# Mutating a helical minibinder against a MarR family regulator

The starting design was a 77-residue minibinder with two helices, and it had no reliably predicted position on its target, a MarR family transcriptional regulator from Cupriavidus. All structures and binding effects described here were computed, and none was measured.

Target sequence: MATSGTKRATKDVDQAAGHEAANPMPIRIPYLIGRTDRIVKRRLTEALAPHGITLPFFTAMSVLQARGSLSNAQLAERSFMSPQSANEIVKMMETKGWIVREADPTHGRVVKLSLTENARALLARCDETVKKLEAEMLEGIDPQHVDLLRQWLTQCARNLR

Starting binder sequence: MSEEKEKQFEELIEEFLEEHKEDFKFLFKFFIESMKKAESEEEKKIIKKFFKKELKESLKSFQWQSALLLQFYEENQ

Folding the sequences together gives this model.
């Protein structure tokens, strides 16, 4: 078993309250993150399925909504998919009536993708579903701690970049 | 390893296996239902490609999480 990265300079961080004494065998944070990611992805996919949309399409459509319009290459890059995968998703979204292609008026050979009104309505329903799932996930957590959770996860990602 | 630590580890393994089982069950169910709803051969090709990608990611997650659990066990001997 190769466990590169186990040499991080970590000190036991909470001397103030003896918190480690309350959990003599604490589960590693990377394991908890991976577990949570897996469960959230499954629950999101389940929640989106009645709307006829999968997580990759939801992601691509959300990126288009946030950016207004994008080329195929820009969509691939911002959705973290290969150009081939992006082409296939775009073709399906066209067939479903979720996007339209238009020539970029400033670059005649560049085609821009944008959402149809049908797609915007679909995303609005999906956004409501995602909000409910997030509320369920955070149930029982003090709102102050939710803000800290956001900060800590963001910082962890920055530390490992 | 103390009896309490061993019990804790066994519970962690059961939780790990149950959660991954549910992930795989959902993945296959979603694939089957998606293929039933597909209206064209092109749509079916895309669904198959997504399924293969998602299955590969699930297997990587299982492998990665298994490695962390084994390291956790070894650190607590």
């Amino acid at each position: 078993m190769a466990t590169s990265g186990t040499k991080r300079a970590t000190k036991d961080v909470d001397q103030a309250a003896g918190h480690e004494a309350a959990n003599p065998m604490p589960i590693r944070i990377p394991y908890l993150i991976g577990r949570t990611d897996r469960i959230v992805k499954r629950r999101l996919t389940e929640a989106l399925a009645p709307h006829g949309i999968t997580l990759p399409f939801f992601t691509a459509m959300s990126v288009l909504q946030a950016r207004g319009s994008l080329s195929n290459a820009q969509l691939a890059e911002r959705s973290f998919m290969s150009p081939q995968s992006a082409n296939e998703i775009v073709k399906m979204m066209e067939t479903k009536g979720w996007i339209v292609r238009e020539a970029d008026p400033t670059h005649g050979r560049v085609v821009k993708l944008s959402l149809t009104e049908n797609a915007r309505a679909l995303l609005a329903r999906c956004d409501e579903t995602v909000k409910k799932l997030e509320a369920e996930m955070l149930e029982g957590i003090d709102p102050q701690h939710v803000d800290l959770l956001r900060q800590w996860l963001t910082q962890c990602a920055r530390n490992l970049r | 390893m103390s009896e309490e630590k061993e019990k804790q580890f066994e519970e962690l393994i059961e939780e790990f296996l149950e959660e991954h089982k549910e992930d795989f069950k959902f993945l296959f169910k979603f694939f089957i239902e998606s293929m039933k709803k597909a209206e064209s051969e092109e749509e079916k090709k895309i669904i198959k490609k997504f399924f293969k990608k998602e299955l590969k990611e699930s297997l990587k997650s299982f492998q990665w999480q298994s490695a962390l659990l084994l390291q956790f066990y070894e650190e607590n001997q």

Each variant was built on the best design so far and compared with it. Residues belong to the binder unless labelled as the target's.

## Q8M/E42K/Q65N

Q8 lay in the first helix, and E42 and Q65 in the second, all without assignable contacts. The variant ranked worse and was discarded. Its placement was also uncertain, leaving no structural explanation.

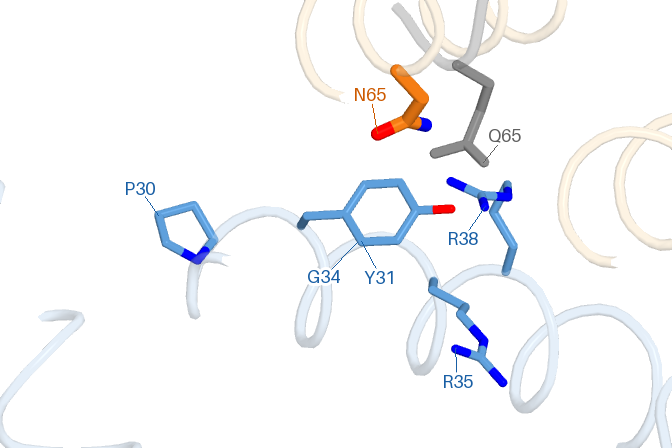
Q65N near target Y31, G34 and R35, with the old side chain gray, the new one orange and target residues blue. Here and below, any dashes link polar atoms that lie close in one sampled model; some don't hold up in repeat predictions, and the text doesn't count them.

## F9M/E15R/F50W

F9 and E15 in the first helix and F50 in the second likewise had no known partners. The ranking hardly moved, and the starting design was retained. M9 packed against target M25, while W50 only grazed target T45, T54 and P56. R15 sat near target R35, where repulsion between positive charges may have offset any gain.

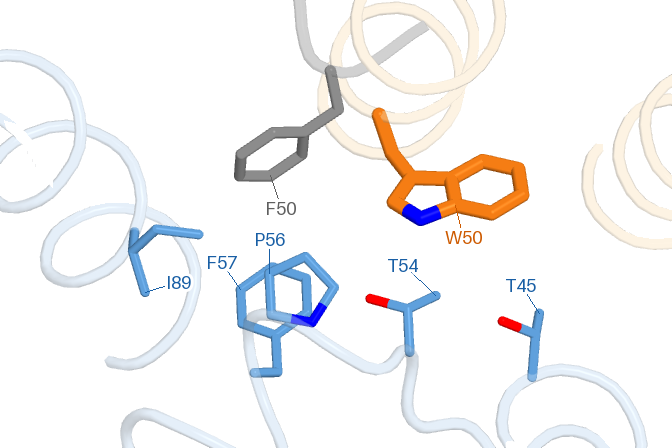
F50W beside target T45, T54 and P56.

## E15Q/Q65M/F72L

E15, Q65 and F72, the last near the end of the second helix, had no dependable contacts. Replacing them was predicted to strengthen binding, and the variant became the best design so far. Q15 packed against target R35 and hydrogen-bonded to it. M65 lay on target Y31, G34 and R35, and L72 on target M25 and P26. Flexible methionine can fill the space over a glycine in a helix, which may have helped seat the binder, although no mutation was tested alone.

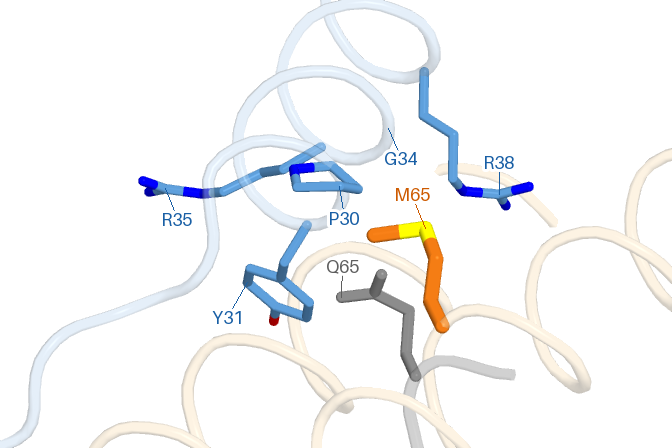
Q65M against target Y31, G34 and R35.

## Q15R/K53A/S58A

Q15 hydrogen-bonded to target R35 and K53 to target S85, while S58 had no steady partner. The mutations were predicted to be harmless but brought no gain, and were dropped. R15 faced the like charge of target R35, neither alanine made lasting contact, and Q8 lost its hydrogen bond to the backbone of target M25. Apparently these polar interactions were individually dispensable at this stage.

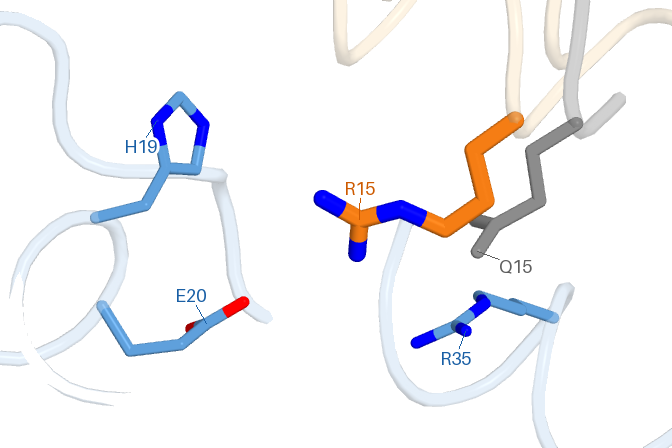
Q15R near target H19, E20 and R35.

## K49S/F50L/L68F

In the second helix, K49 brushed target E88, F50 packed against target F57 and I89, and L68 rested on target P30 and Y31. Predicted affinity rose, and all three mutations were kept. S49 hydrogen-bonded to target E88, L50 preserved the hydrophobic contacts, and F68 additionally reached target R28. The new hydrogen bond and the broader aromatic surface may together have outweighed the loss of packing between L12 and target Y31.

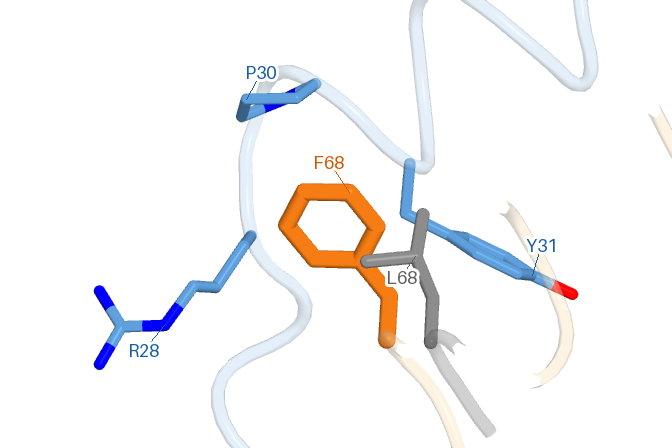
L68F beside target R28, P30 and Y31.

## K53H/Q71T/Y73N

K53 now hydrogen-bonded to target S85 and formed a salt bridge with target E88. Q71 skimmed target R28, and Y73 had no steady contact. This combination was predicted to weaken binding and was set aside. H53 made only glancing contact with target S85, and T71 and N73 made none that lasted. The lost salt bridge may have mattered, but threonine and asparagine also favor helices poorly.

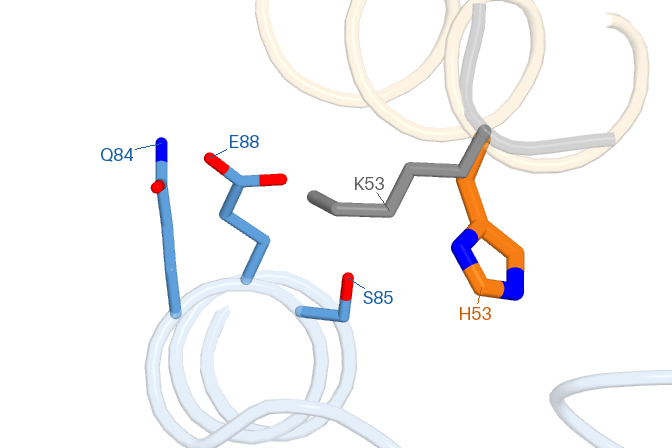
K53H near target Q84, S85 and E88.

## F30L/F68D

F30 packed against target T54, and F68 covered target R28, P30 and Y31. The variant ranked far worse and was rejected. The binder could no longer be placed reliably. Putting a charged carboxylate on a proline and tyrosine surface was the likelier cause, although F30L could have contributed.

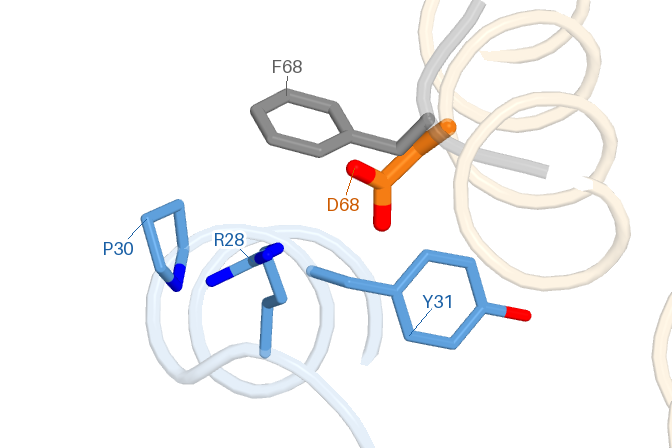
F68D beside target R28, P30 and Y31.

## H20Q/F26V

In the first helix, H20 hydrogen-bonded to target R38 and packed against it, while F26 lay on target R42, T45 and E46. The pair was predicted to improve binding and was carried forward. Q20 still packed against target R38, and V26 kept the same partners with much less bulk. E22 gained contact with target R42, and F30 with target A49, suggesting that the smaller valine let the helix settle closer.

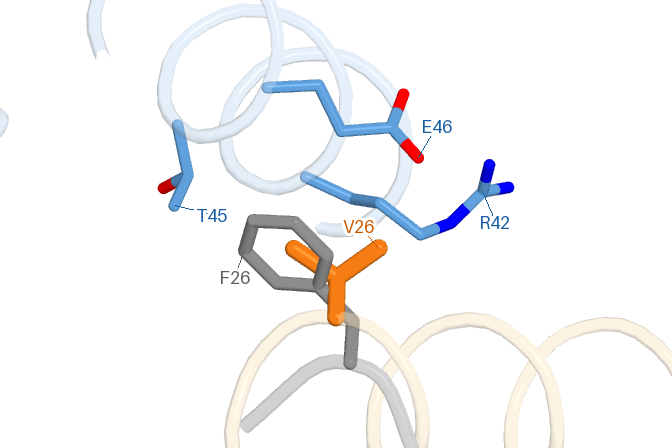
F26V against target R42, T45 and E46.

## L12I/D23S

L12 packed against target I27 and Y31, and D23 formed salt bridges with target R38 and R42. The variant ranked better and became the best design so far. Yet I12 retained only target I27, and S23 scarcely reached the arginines. The contacts did not explain the gain, but they showed that a design could advance while giving up salt bridges.

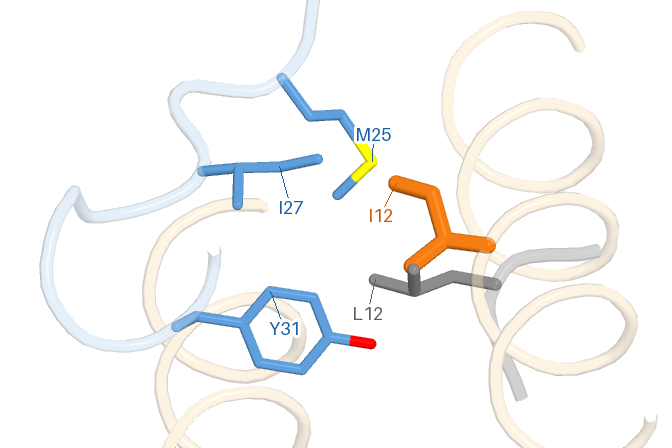
L12I near target M25, I27 and Y31.

## E6Q/F30S/S61N

E6 had no steady partner, F30 packed against target A49 and T54, and S61 grazed target R38. These mutations were predicted to be helpful, and were adopted. Q6 remained without a partner, S30 brushed target T45 and T54, and N61 lightly touched target G34 and R38. The gains appeared elsewhere: F16 packed against target R38 and hydrogen-bonded to it through the backbone, and E19 formed a salt bridge with the same arginine. Removing the ring at position 30 may have let the first helix shift.

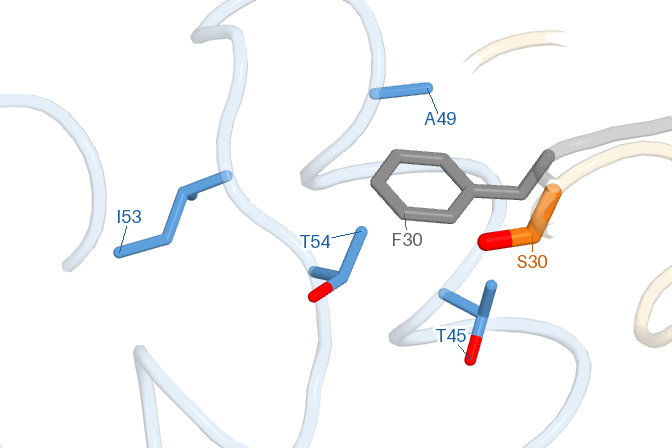
F30S near target T45, A49 and T54.

## Q20E/S23D/L69Y/E75N

Q20 and S23 both lay against target R38, with Q20 hydrogen-bonded to it. L69 packed against target Y31, and E75 formed a salt bridge with target R28. Predicted affinity fell sharply, so the variant was discarded. E20 paired with target R38, and D23 with target R38 and R42, but Y69 and N75 had no steady contacts. Q8 also lost its hold on target N23 and M25. The added salt bridges apparently could not compensate for the losses around the target's loop.

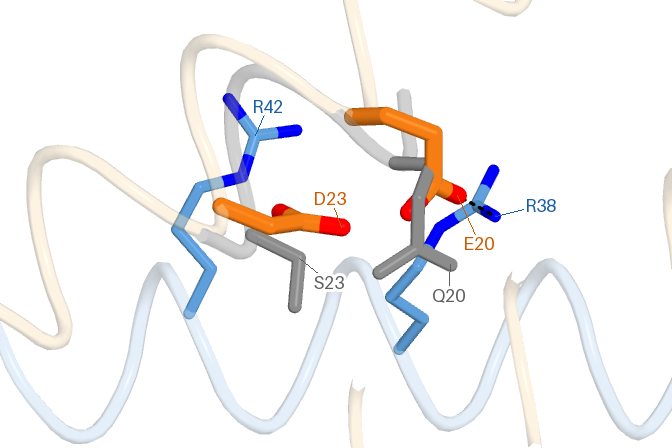
S23D and Q20E beside target R38 and R42.

## Q8Y/E22I/S34E/S49T

Q8 packed against target A21, P24 and M25 and hydrogen-bonded to the backbone of target N23 and M25. E22 lay on target R42, S34 grazed target T54, and S49 hydrogen-bonded to target E88. The set was predicted to impair binding and was not kept. Y8 packed against target V13, P24 and M25, I22 stayed on target R42, and E34 packed against target T54. However, T49 lost its partner, Y8 made no backbone hydrogen bonds, and L72 left target P26. These losses probably outweighed the new packing.

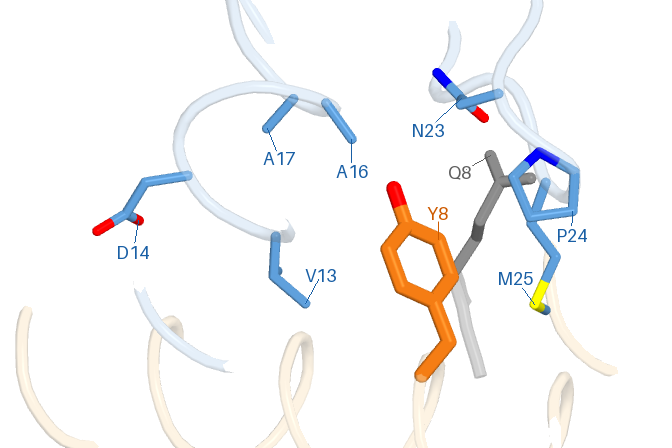
Q8Y near target V13, N23, P24 and M25.

## K53M/E54Q/S58G/W64F

By now K53 only brushed target S82 and S85. E54 packed against target P56, S58 had no steady contact, and W64 lay on target P30 and G34. The variant was predicted to strengthen binding and replaced the best design so far. M53 joined Q54 on target P56, G58 just reached target R38, and F64 kept target P30, while E19 left target I39. Surrounding a nonpolar proline with uncharged side chains plausibly helped, though the four effects could not be separated.

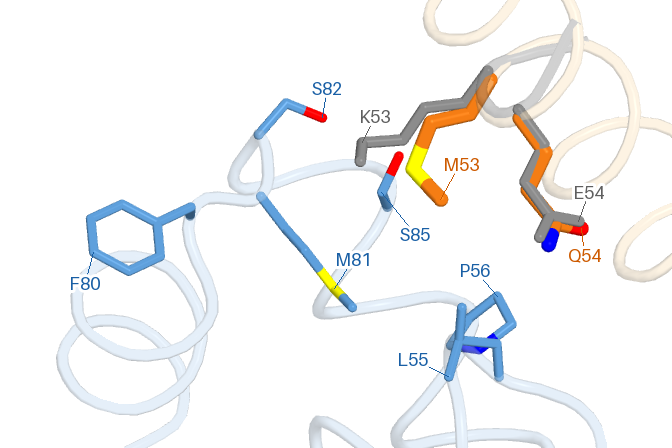
K53M and E54Q near target P56, S82 and S85.

## E43D/L72I/E75L

E43 packed against target M92, L72 covered target M25 and P26, and E75 paired with target R28. The result ranked worse, and the mutations were dropped. D43 kept its contact, but I72 reached only target M25, and L75 could not form the salt bridge. New packing by I12 on target M25 and E19 on target I39 apparently did not make up for the looser fit along the loop.

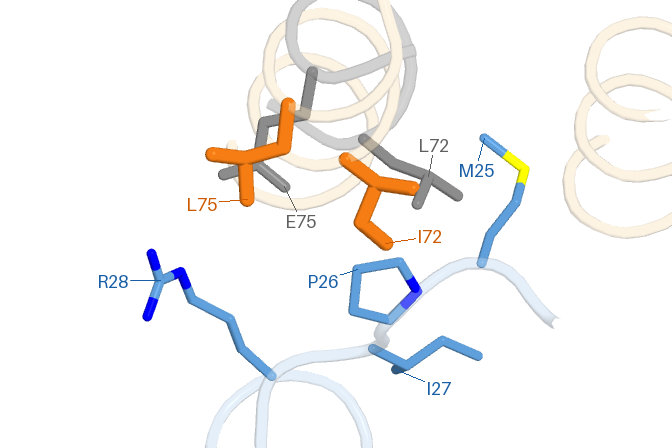
L72I and E75L beside target M25, P26 and R28.

## Q8V/E19F/I46E/L72V

Q8 hydrogen-bonded to the backbone of the target's loop, and L72 packed against target M25 and P26. E19 formed a salt bridge with target R35, and I46 lay on target E88, K91 and M92. A large fall in affinity was predicted, and the variant was rejected. V8 touched only target P24, and V72 only target M25. F19 spread over target R35, R38 and I39, while Q15 lost target R35. The binder's E46 kept target M92 and paired with target K96. Shortening two side chains that held the loop may have been especially costly.

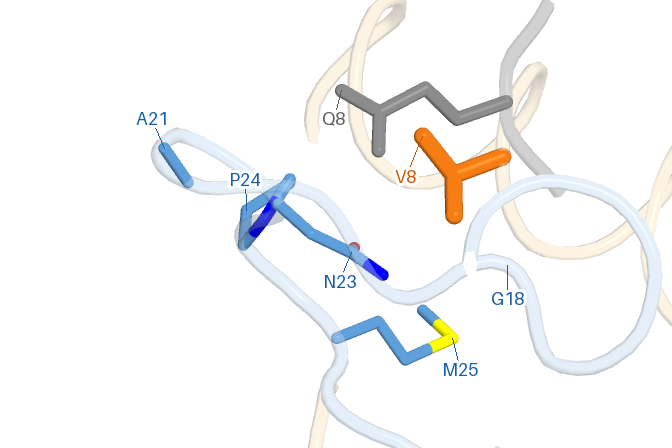
Q8V near target A21, N23, P24 and M25.

## F9V/N61Y

F9 packed against target M25, and N61 against target R38. This pair was predicted to be harmful and was not retained. V9 still touched target M25, and Y61 extended over target G34, R35 and R38, but Q8 lost its backbone hydrogen bonds and its contact with target A21. Either the smaller neighbor or the bulky tyrosine may have shifted the binder relative to the loop.

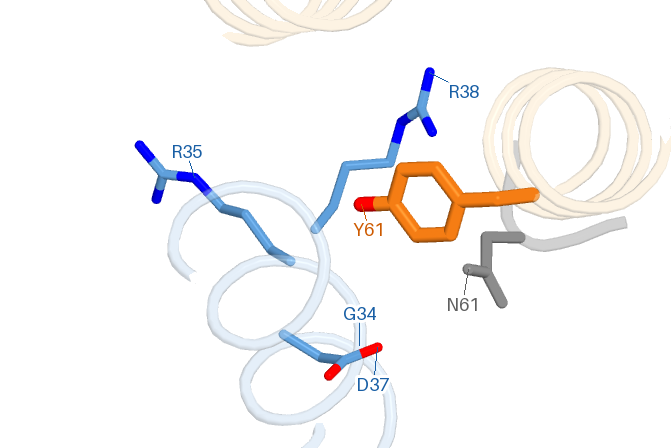
N61Y against target G34, R35 and R38.

## K5F/V26W/L69Y

K5 skimmed target N23, P24 and M25, V26 packed against target R42, T45 and E46, and L69 rested on target Y31. The variant ranked much worse and was discarded. No dependable binding position remained. Tryptophan may have crowded a site where valine had successfully replaced phenylalanine, but L69Y had also appeared in an earlier steep decline.

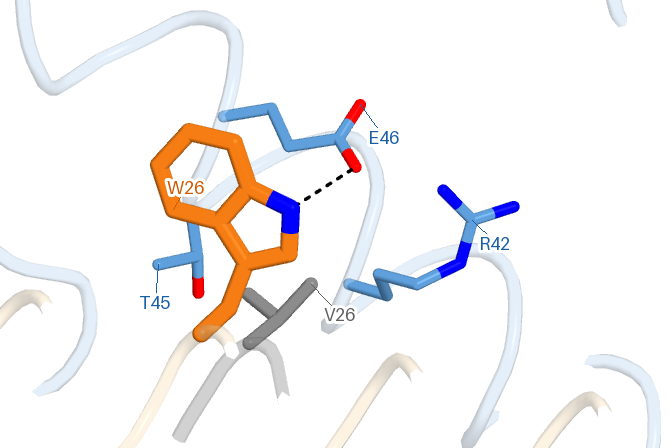
V26W beside target R42, T45 and E46.

## F16V/Q20E/F68D

F16 packed against target Y31, Q20 hydrogen-bonded to target R38, and F68 covered target R28, P30 and Y31. The mutations were predicted to weaken binding greatly and were dropped. V16 touched target Y31 and R35, and E20 formed a salt bridge with target R38. D68 lay on target Y31 and hydrogen-bonded to its backbone, but lost target R28 and P30. Q8 again released the loop. Polar bonds seemed a poor exchange for aromatic packing around target Y31.

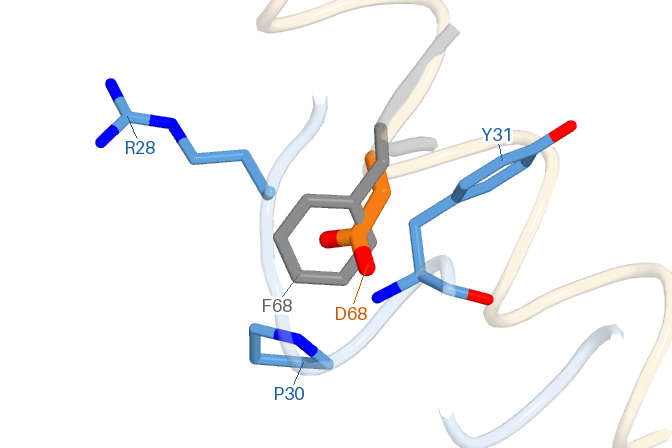
F68D near target R28, P30 and Y31.

## The final design and what the target favors

The best design overall was the one produced by K53M/E54Q/S58G/W64F, which also carried the mutations accepted before it. It ranked far better than the start and had a confidently predicted interface.

Final binder sequence: MSEEKQKQFEEIIEQFLEEQKESFKVLFKSFIESMKKAESEEEKKIIKSLFKMQLKEGLKNFQFMSAFLLQLYEENQ

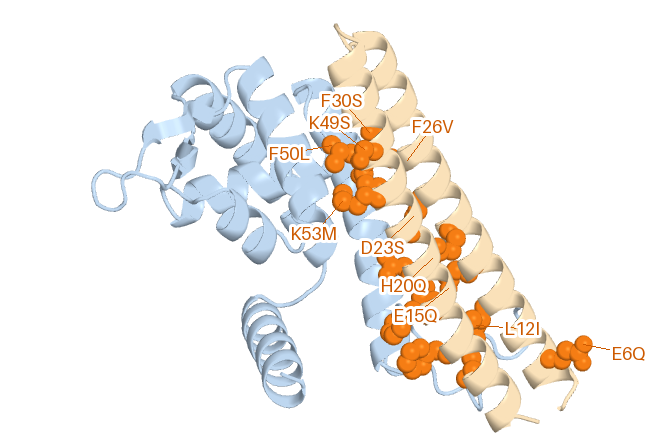
The final complex, with the target pale blue, the binder pale orange and side chains that differ from the start as orange spheres.

Because mutations came in groups, preferences at single positions remain inferences. The predictions favor hydrophobic coverage of target M25 through Y31, supplied by F9, I12, F16, F64, M65, F68, L69 and L72. Along this stretch, they also favor a glutamine at position 8 to hydrogen-bond with the loop backbone, and a glutamate at 75 opposite target R28. Aspartate at 68, tyrosine at 69 and β-branched residues at 72 appeared only in variants that ranked worse.

Along target R35, R38 and R42, the predictions favor mostly neutral polar side chains, namely Q15, Q20, S23 and N61, with E19 providing a salt bridge. Further along the first helix, they favor small residues, valine at 26 and serine at 30, over large rings. On the second helix, they favor aliphatic I46, I47 and L50 against target F57, I89 and M92, uncharged M53 and Q54 on target P56, and S49 hydrogen-bonded to target E88.

The predictions argue against adding acids merely because the target displays arginines. Variants that gained salt bridges at positions 20 and 23 while losing their grip on the target's loop ranked far worse.